# A minibinder against a DUF1801 domain-containing protein

A phenylalanine stands out on our target, a DUF1801 domain-containing protein. It sits in a loop just ahead of a helix that mixes hydrophobic and charged side chains, and an 88-residue minibinder faces this stretch with two helices of its own.

Target sequence: MAGKGPTRKATKKGADGAEQAEGRFSAEELAAMKERALELKQEARRAKRGAKDDGEKELLAKVAEMEARDRALAEKVHGVVTAHAPGLTPRTWYGMPAYAKDGKVLLFFQASAKFKVRYSTLGFNDGAALDEGSMWPVAYALREWTPAVEERVVALVTRAAG

Starting binder: SRREREAIRVAAAIVRQLAREFLKALRERGYRHLTNEHYQEMVDVVYNELKIDIDEEFADDPRSARVVLAAVLRIIREEFREVARRLQ

Computed backbone of the complex, before any changes:
């Protein structure tokens, strides 16, 4: 059910969908709602344990579960965010590594294998300071980490964090 | 009690955050309204998840668990009714 998060595997009848007409959410939609509730419970538990406990442990656990190529890319993205935008708070968001500013997810990493597509995605939500004229990209495909990719991701992350 | 009020406050914050996120996500997926079945599914999913933690927290005091869960269910119903209304 995420906005810019996970995409459902099944093709549906467009945005107003046959599932809406049938009157029930799909199993995938219900699972997404459940996962979000679990993640917010985890955040509340961390707050009870102390203000210093962020969601990095949970984020890294999700990265460790990824297929090797996705994991390598996710690790690189995490390194860039922690080094270049340390004010962002790591957490999980619909099961993805994500980084929040003022409690709102600013950017996230979508593993290619989870969505059965040929690339991972570095995605940016509404709060990311990427505005440029009247049109700008808010998602980038990642297939291989090179020095050129790293330089570009550093620039994007730095700019997105404002 | 203080324990009860704090548990309700934490749960309410979670529910309000979920309501805001679900409204946004439903709009982005093209929903224009929710059926009664959609509404009940949302309530059930969130209630069942919060119930697990509340029952654990109040394992020593099942009466307090019941009080907290009743309040939490009311909050869930109110917030998700508003989600349904704002989709239209």
């Amino acid at each position: 059910m995420a906005g810019k998060g996970p995409t459902r595997k099944a093709t549906k009848k467009g945005a107003d969908g046959a599932e809406q007409a049938e009157g029930r959410f799909s199993a995938e939609e219900l699972a997404a709602m459940k996962e979000r509730a679990l993640e917010l419970k985890q955040e509340a538990r961390r707050a009870k344990r102390g203000a210093k406990d962020d969601g990095e442990k949970e984020l890294l656990a999700k990265v460790a579960e990824m297929e090797a190529r996705d994991r390598a890319l996710a690790e690189k993205v995490h390194g860039v965010v922690t080094a270049h935008a340390p004010g962002l708070t790591p957490r999980t968001w619909y099961g993805m590594p994500a980084y929040a500013k003022d409690g709102k997810v600013l950017l996230f990493f979508q593993a290619s294998a989870k969505f059965k597509v040929r690339y991972s995605t570095l995605g940016f939500n509404d709060g990311a300071a990427l505005d440029e004229g009247s049109m700008w990209p808010v998602a980038y495909a990642l297939r291989e980490w090179t020095p050129a990719v790293e330089e570009r991701v550093v620039a994007l992350v730095t700019r997105a964090a404002g | 009690s203080r324990r009860e009020r704090e548990a309700i406050r934490v749960a309410a914050a979670i529910v309000r955050q979920l309501a805001r996120e679900f409204l946004k996500a439903l709009r982005e997926r093209g929903y224009r309204h929710l059926t009664n079945e959609h509404y009940q599914e949302m309530v059930d999913v969130v209630y069942n998840e919060l119930k697990i933690d509340i029952d654990e927290e109040f394992a020593d005091d099942p009466r307090s668990a019941r009080v907290v869960l009743a309040a939490v269910l009311r909050i869930i119903r109110e917030e998700f009714r508003e989600v349904a209304r704002r989709l239209q």

Every structure and binding effect here is computed, not measured. Each mutant is built on and compared with the reference, meaning the best design so far.

## Around the target's loop

Binder G30, in the loop between helices 1 and 2, grazes target Q20, while E37 on helix 2 rests against target R24. If we make G30S/E37D, do we lose affinity?

No, predicted affinity is kept, and the reference stands. S30 has no lasting contact. D37 stays against R24 and adds a salt bridge, perhaps too exposed to water to be worth much.

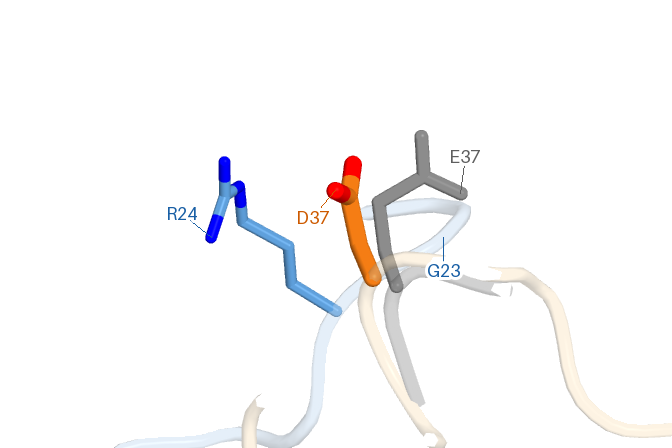
E37D beside target G23 and R24, with the old side chain gray, the new one orange and target residues blue. Each close-up shows one of several predicted models, with close polar atoms joined by dashes; some don't hold up in repeat predictions, and the text doesn't count them.

Binder loop residue T35 touches target G23 and hydrogen-bonds to its backbone. How should T35S rank against the reference?

Level with it in predicted binding, so it is not adopted. Serine keeps both interactions, suggesting that threonine's methyl group adds little.

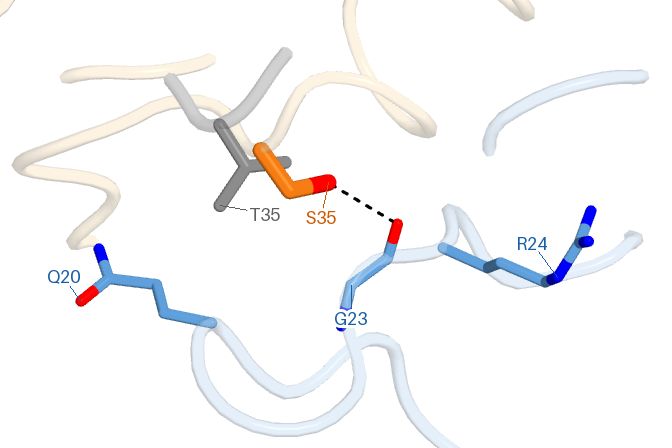
T35S near target Q20, G23 and R24.

## Along the target's helix and adjoining loop

Q17 on binder helix 1 lies against target L40. Can you explain what Q17R does to binding?

It leaves predicted binding about unchanged, and the reference stays. R17 still touches L40 and forms a salt bridge with target E43, but it also approaches target R36 and R91. Attraction and repulsion may cancel.

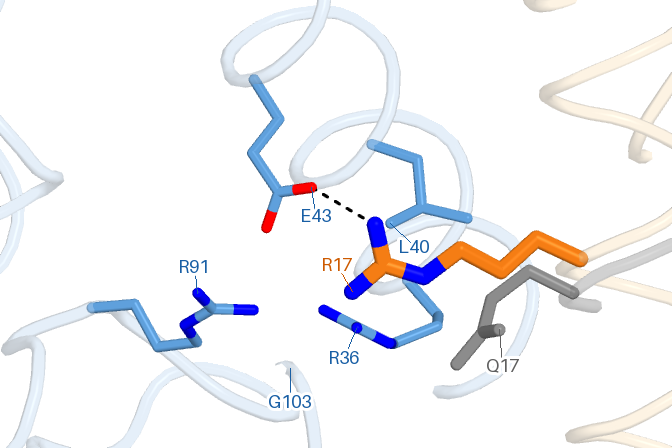
Q17R among target R36, L40, E43 and R91.

L26 on binder helix 1 touches target F25. H38 on helix 2 contacts target G23, R24 and F25, with a hydrogen bond to the R24 backbone. True or false: L26F/H38T binds less tightly than the reference?

False; it is predicted to bind more tightly and becomes the reference. F26 meets F25, and T38 keeps histidine's three neighbors while hydrogen-bonding to the G23 backbone instead. Binder E21 gains a hydrogen bond to target Y94, though binder Y31 and E41 stop pressing on F25. Aromatic pairing or a better fit of the smaller threonine could explain the gain, but neither is tested alone.

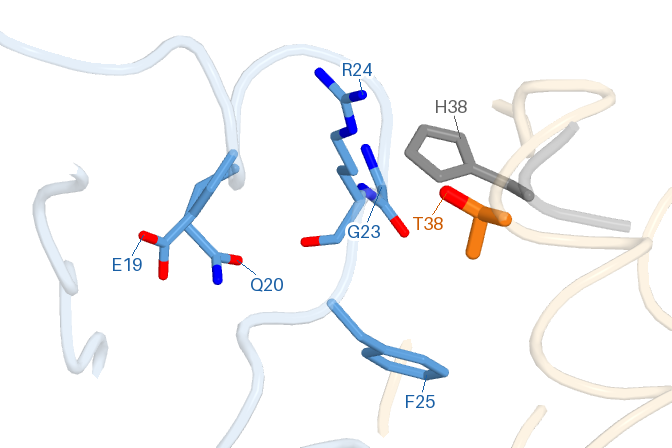
H38T next to target G23, R24 and F25.

On binder helix 1, Q17 contacts target L40 and F22 contacts target M33. What does Q17N/F22L do to the strength of the complex?

It weakens the modelled complex greatly and is dropped. N17 loses steady contact, while L22 still reaches M33. The binder shifts, and its L18 leaves target A37. Shrinking both side chains probably leaves the helix poorly supported.

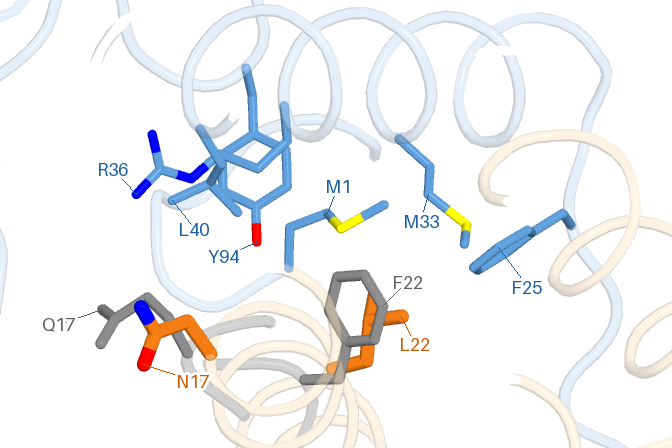
Q17N/F22L with target F25, M33, R36, L40 and Y94.

L18 on binder helix 1 nestles among target R36, A37 and L40. D53 on helix 2 forms salt bridges with target K41 and R45. If we make L18M/D53W, do we lose affinity?

Yes, predicted affinity falls, so the reference stays. M18 adds target M33 to its neighbors, while W53 lies against K41 and R45 without pairing with their charges. Binder M42 loses target M33, and binder E49 loses target L38. The missing salt bridges plausibly outweigh the contacts gained, although L18M may share the cost.

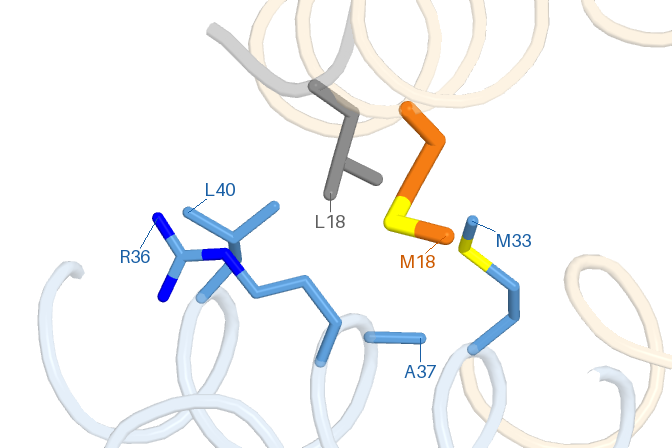
L18M amid target M33, R36, A37 and L40.

## Target F25 and its surroundings

Binder F26 sits against target F25. How should F26Y rank against the reference?

Below it in predicted binding, so F26 remains. Y26 keeps the F25 contact, touches target G23 and hydrogen-bonds to its backbone, but the binder moves. Accommodating the hydroxyl may cost more than the new bond returns.

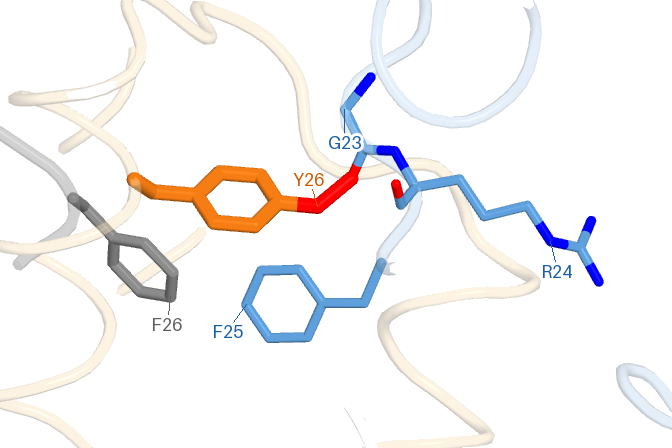
F26Y beside target G23, R24 and F25.

K24 on binder helix 1 has no regular target partner, and Y31 in the binder's loop only brushes target E29. Can you explain what K24R/Y31R does to binding?

It impairs predicted binding and is set aside. Binder R24 still finds no partner, while binder R31 and E41 both come against target F25. These added contacts do not explain the decline.

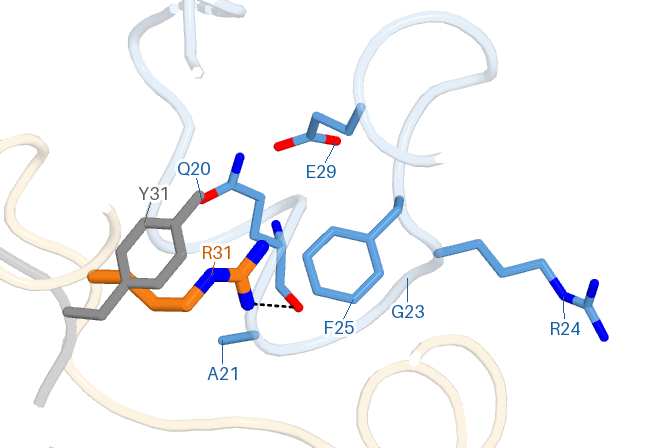
Y31R with target Q20, F25 and E29.

On binder helix 2, T38 hydrogen-bonds to the target's G23 backbone and touches its R24 and F25. Binder E49 lies along target K34, A37 and L38, with a salt bridge and a backbone hydrogen bond to target K41. True or false: T38W/E49Y binds less tightly than the reference?

True, it is predicted to bind less tightly and is not kept. W38 contacts target F25 and M33, Y49 retains only A37 and L38, and the polar links at both positions vanish. The binder also shifts. Bulky rings seem a poor trade for those links, though we cannot divide the loss between them.

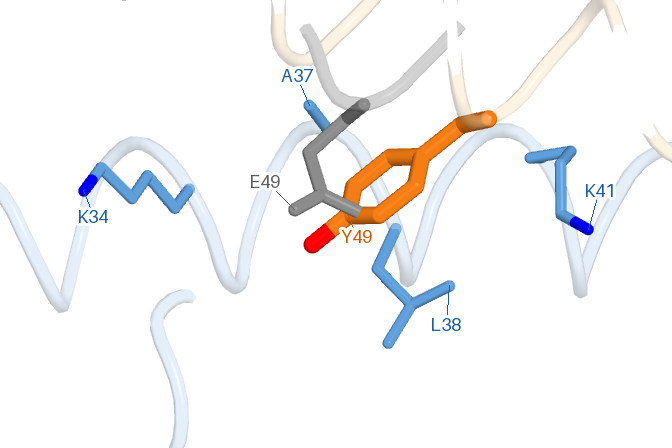
E49Y facing target K34, A37, L38 and K41.

Binder F26 still pairs its ring with target F25. What does F26M do to the strength of the complex?

It weakens the computed complex, so we keep F26. M26 also touches F25, and binder Y31 and T35 even gain hydrogen bonds to the target loop's backbone. A flexible chain may simply fit F25 less well than a flat, nonpolar ring.

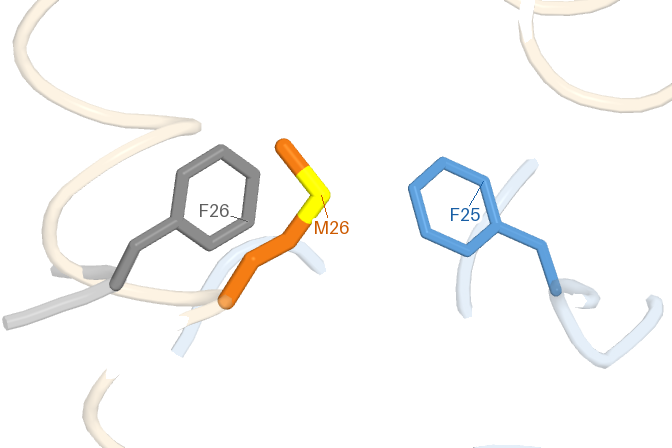
F26M against target F25.

## The charged edges of the interface

A25 on binder helix 1 makes no consistent target contact. If we make A25E, do we lose affinity?

No, predicted affinity holds, and the reference is unchanged. E25 reaches target M1, binder E41 settles against target F25, and binder E49 slips off target K34. These small changes appear to balance.

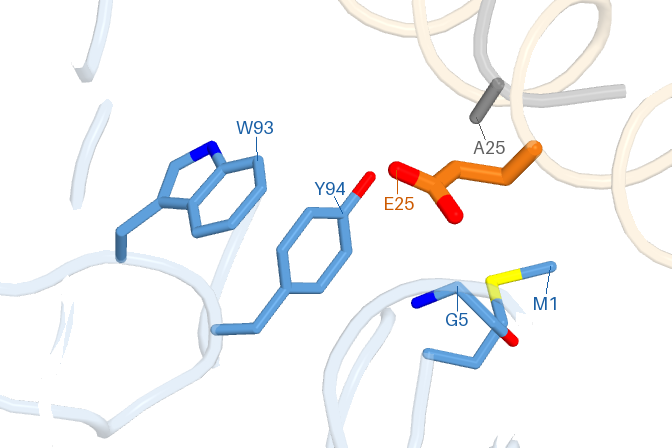
A25E near target M1, G5, W93 and Y94.

Binder Q17 still leans on target L40, now in a design carrying L26F/H38T. How should Q17R rank against this reference?

Above it in predicted binding, and this mutant becomes the reference. R17 again touches L40, pairs with target E43 and lies near target R36. Binder E41 regains its packing against target F25, while binder E21 loses its hydrogen bond to target Y94. This time target R91 is not close to R17, so reduced repulsion may explain why a previously neutral mutation helps.

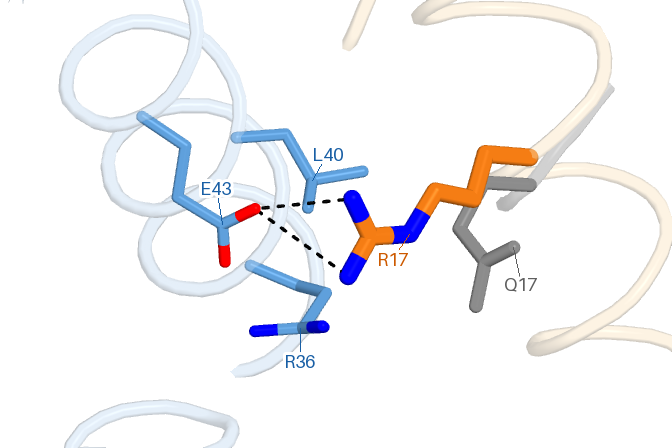
Q17R with target R36, L40 and E43.

On binder helix 1, E21 forms a salt bridge with target R36, and K24 just skims target D126. Can you explain what E21L/K24R does to binding?

It severely impairs predicted binding and is discarded. The mutant cannot be placed reliably on the target, so its contacts are unknown. An earlier mutant containing K24R keeps a defined interface, which makes removal of the acid facing R36 the likelier cause.

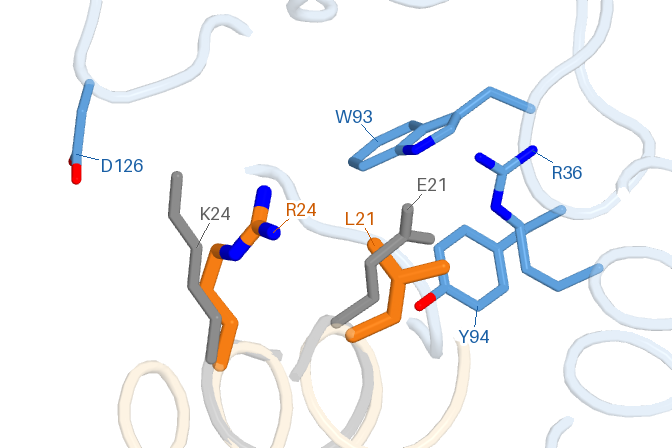
E21L/K24R laid onto the reference pose, with target R36, W93, Y94 and D126.

On binder helix 2, E37 now only grazes target G23 and R24, while M42 contacts target F25 and M33. True or false: E37Y/M42I binds less tightly than the reference?

False; predicted binding is roughly equal, and the reference stands. Y37 rests on R24, I42 keeps only F25, and binder E41 loses its salt bridge with R24. The tyrosine's packing may offset those losses.

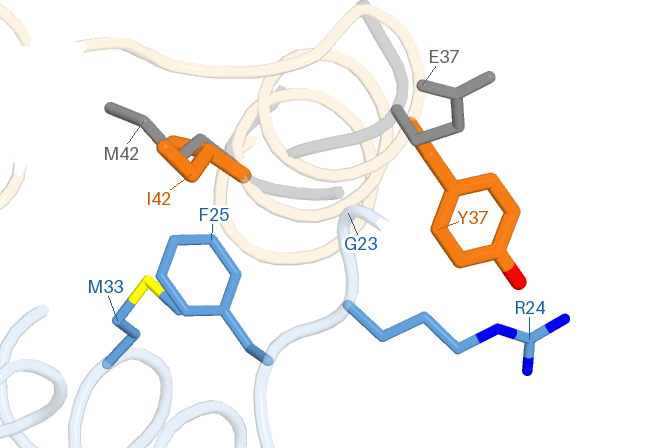
E37Y/M42I beside target G23, R24, F25 and M33.

Binder E21 pairs with target R36, while E28, farther along helix 1, sits near the like charge of target D126. What does E21R/E28Q do to the strength of the complex?

It weakens the predicted complex sharply and is not adopted. No trustworthy bound arrangement emerges. E28Q should, if anything, ease repulsion, so suspicion falls on E21R, which would set a positive charge against R36. Both mutants lacking E21 fare very poorly, though each carries a second mutation.

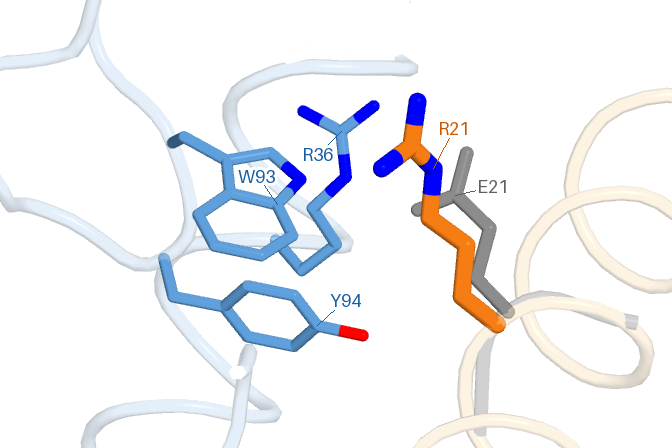
E21R laid onto the reference pose, with target R36, W93 and Y94.

## The whole interface

The best design carries Q17R/L26F/H38T. It ranks far above the start in predicted binding, and its interface is modelled with confidence.

Final binder: SRREREAIRVAAAIVRRLAREFLKAFRERGYRHLTNETYQEMVDVVYNELKIDIDEEFADDPRSARVVLAAVLRIIREEFREVARRLQ

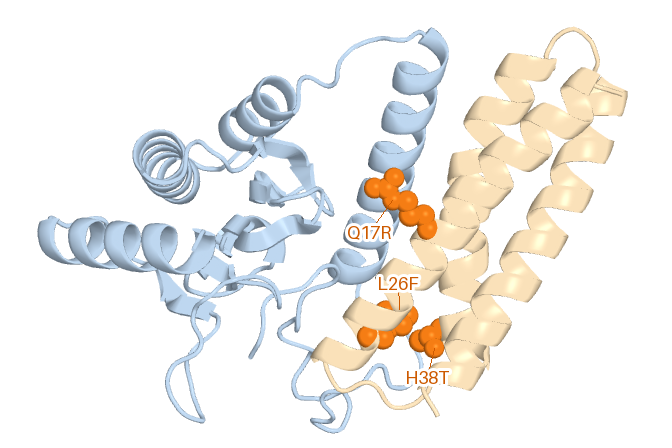
The final complex, with the target pale blue, the binder pale orange and side chains that differ from the start as orange spheres.

At the target's loop, the predictions favor binder F26 together with the compact T38, both against target F25. Along the target's helix, they favor a hydrophobic face of binder I14, L18, F22, M42, V45 and L50, covering target residues from L30 to K41.

Complementary charges border that face. Binder E21 meets target R36, binder E49 and D53 engage target K34, K41 and R45 between them, and binder R17 reaches target E43, a benefit seen with L26F/H38T in place.

Binder positions 25, 30, 35, 37 and 42 tolerate the mutations tried without clear gain. The predictions argue against tyrosine or methionine at 26, shrinking 17 and 22 together, and the pair K24R/Y31R. Also on the evidence of paired mutations, they discourage large aromatic residues at 38, 49 and 53 and, especially, giving up the acid at 21.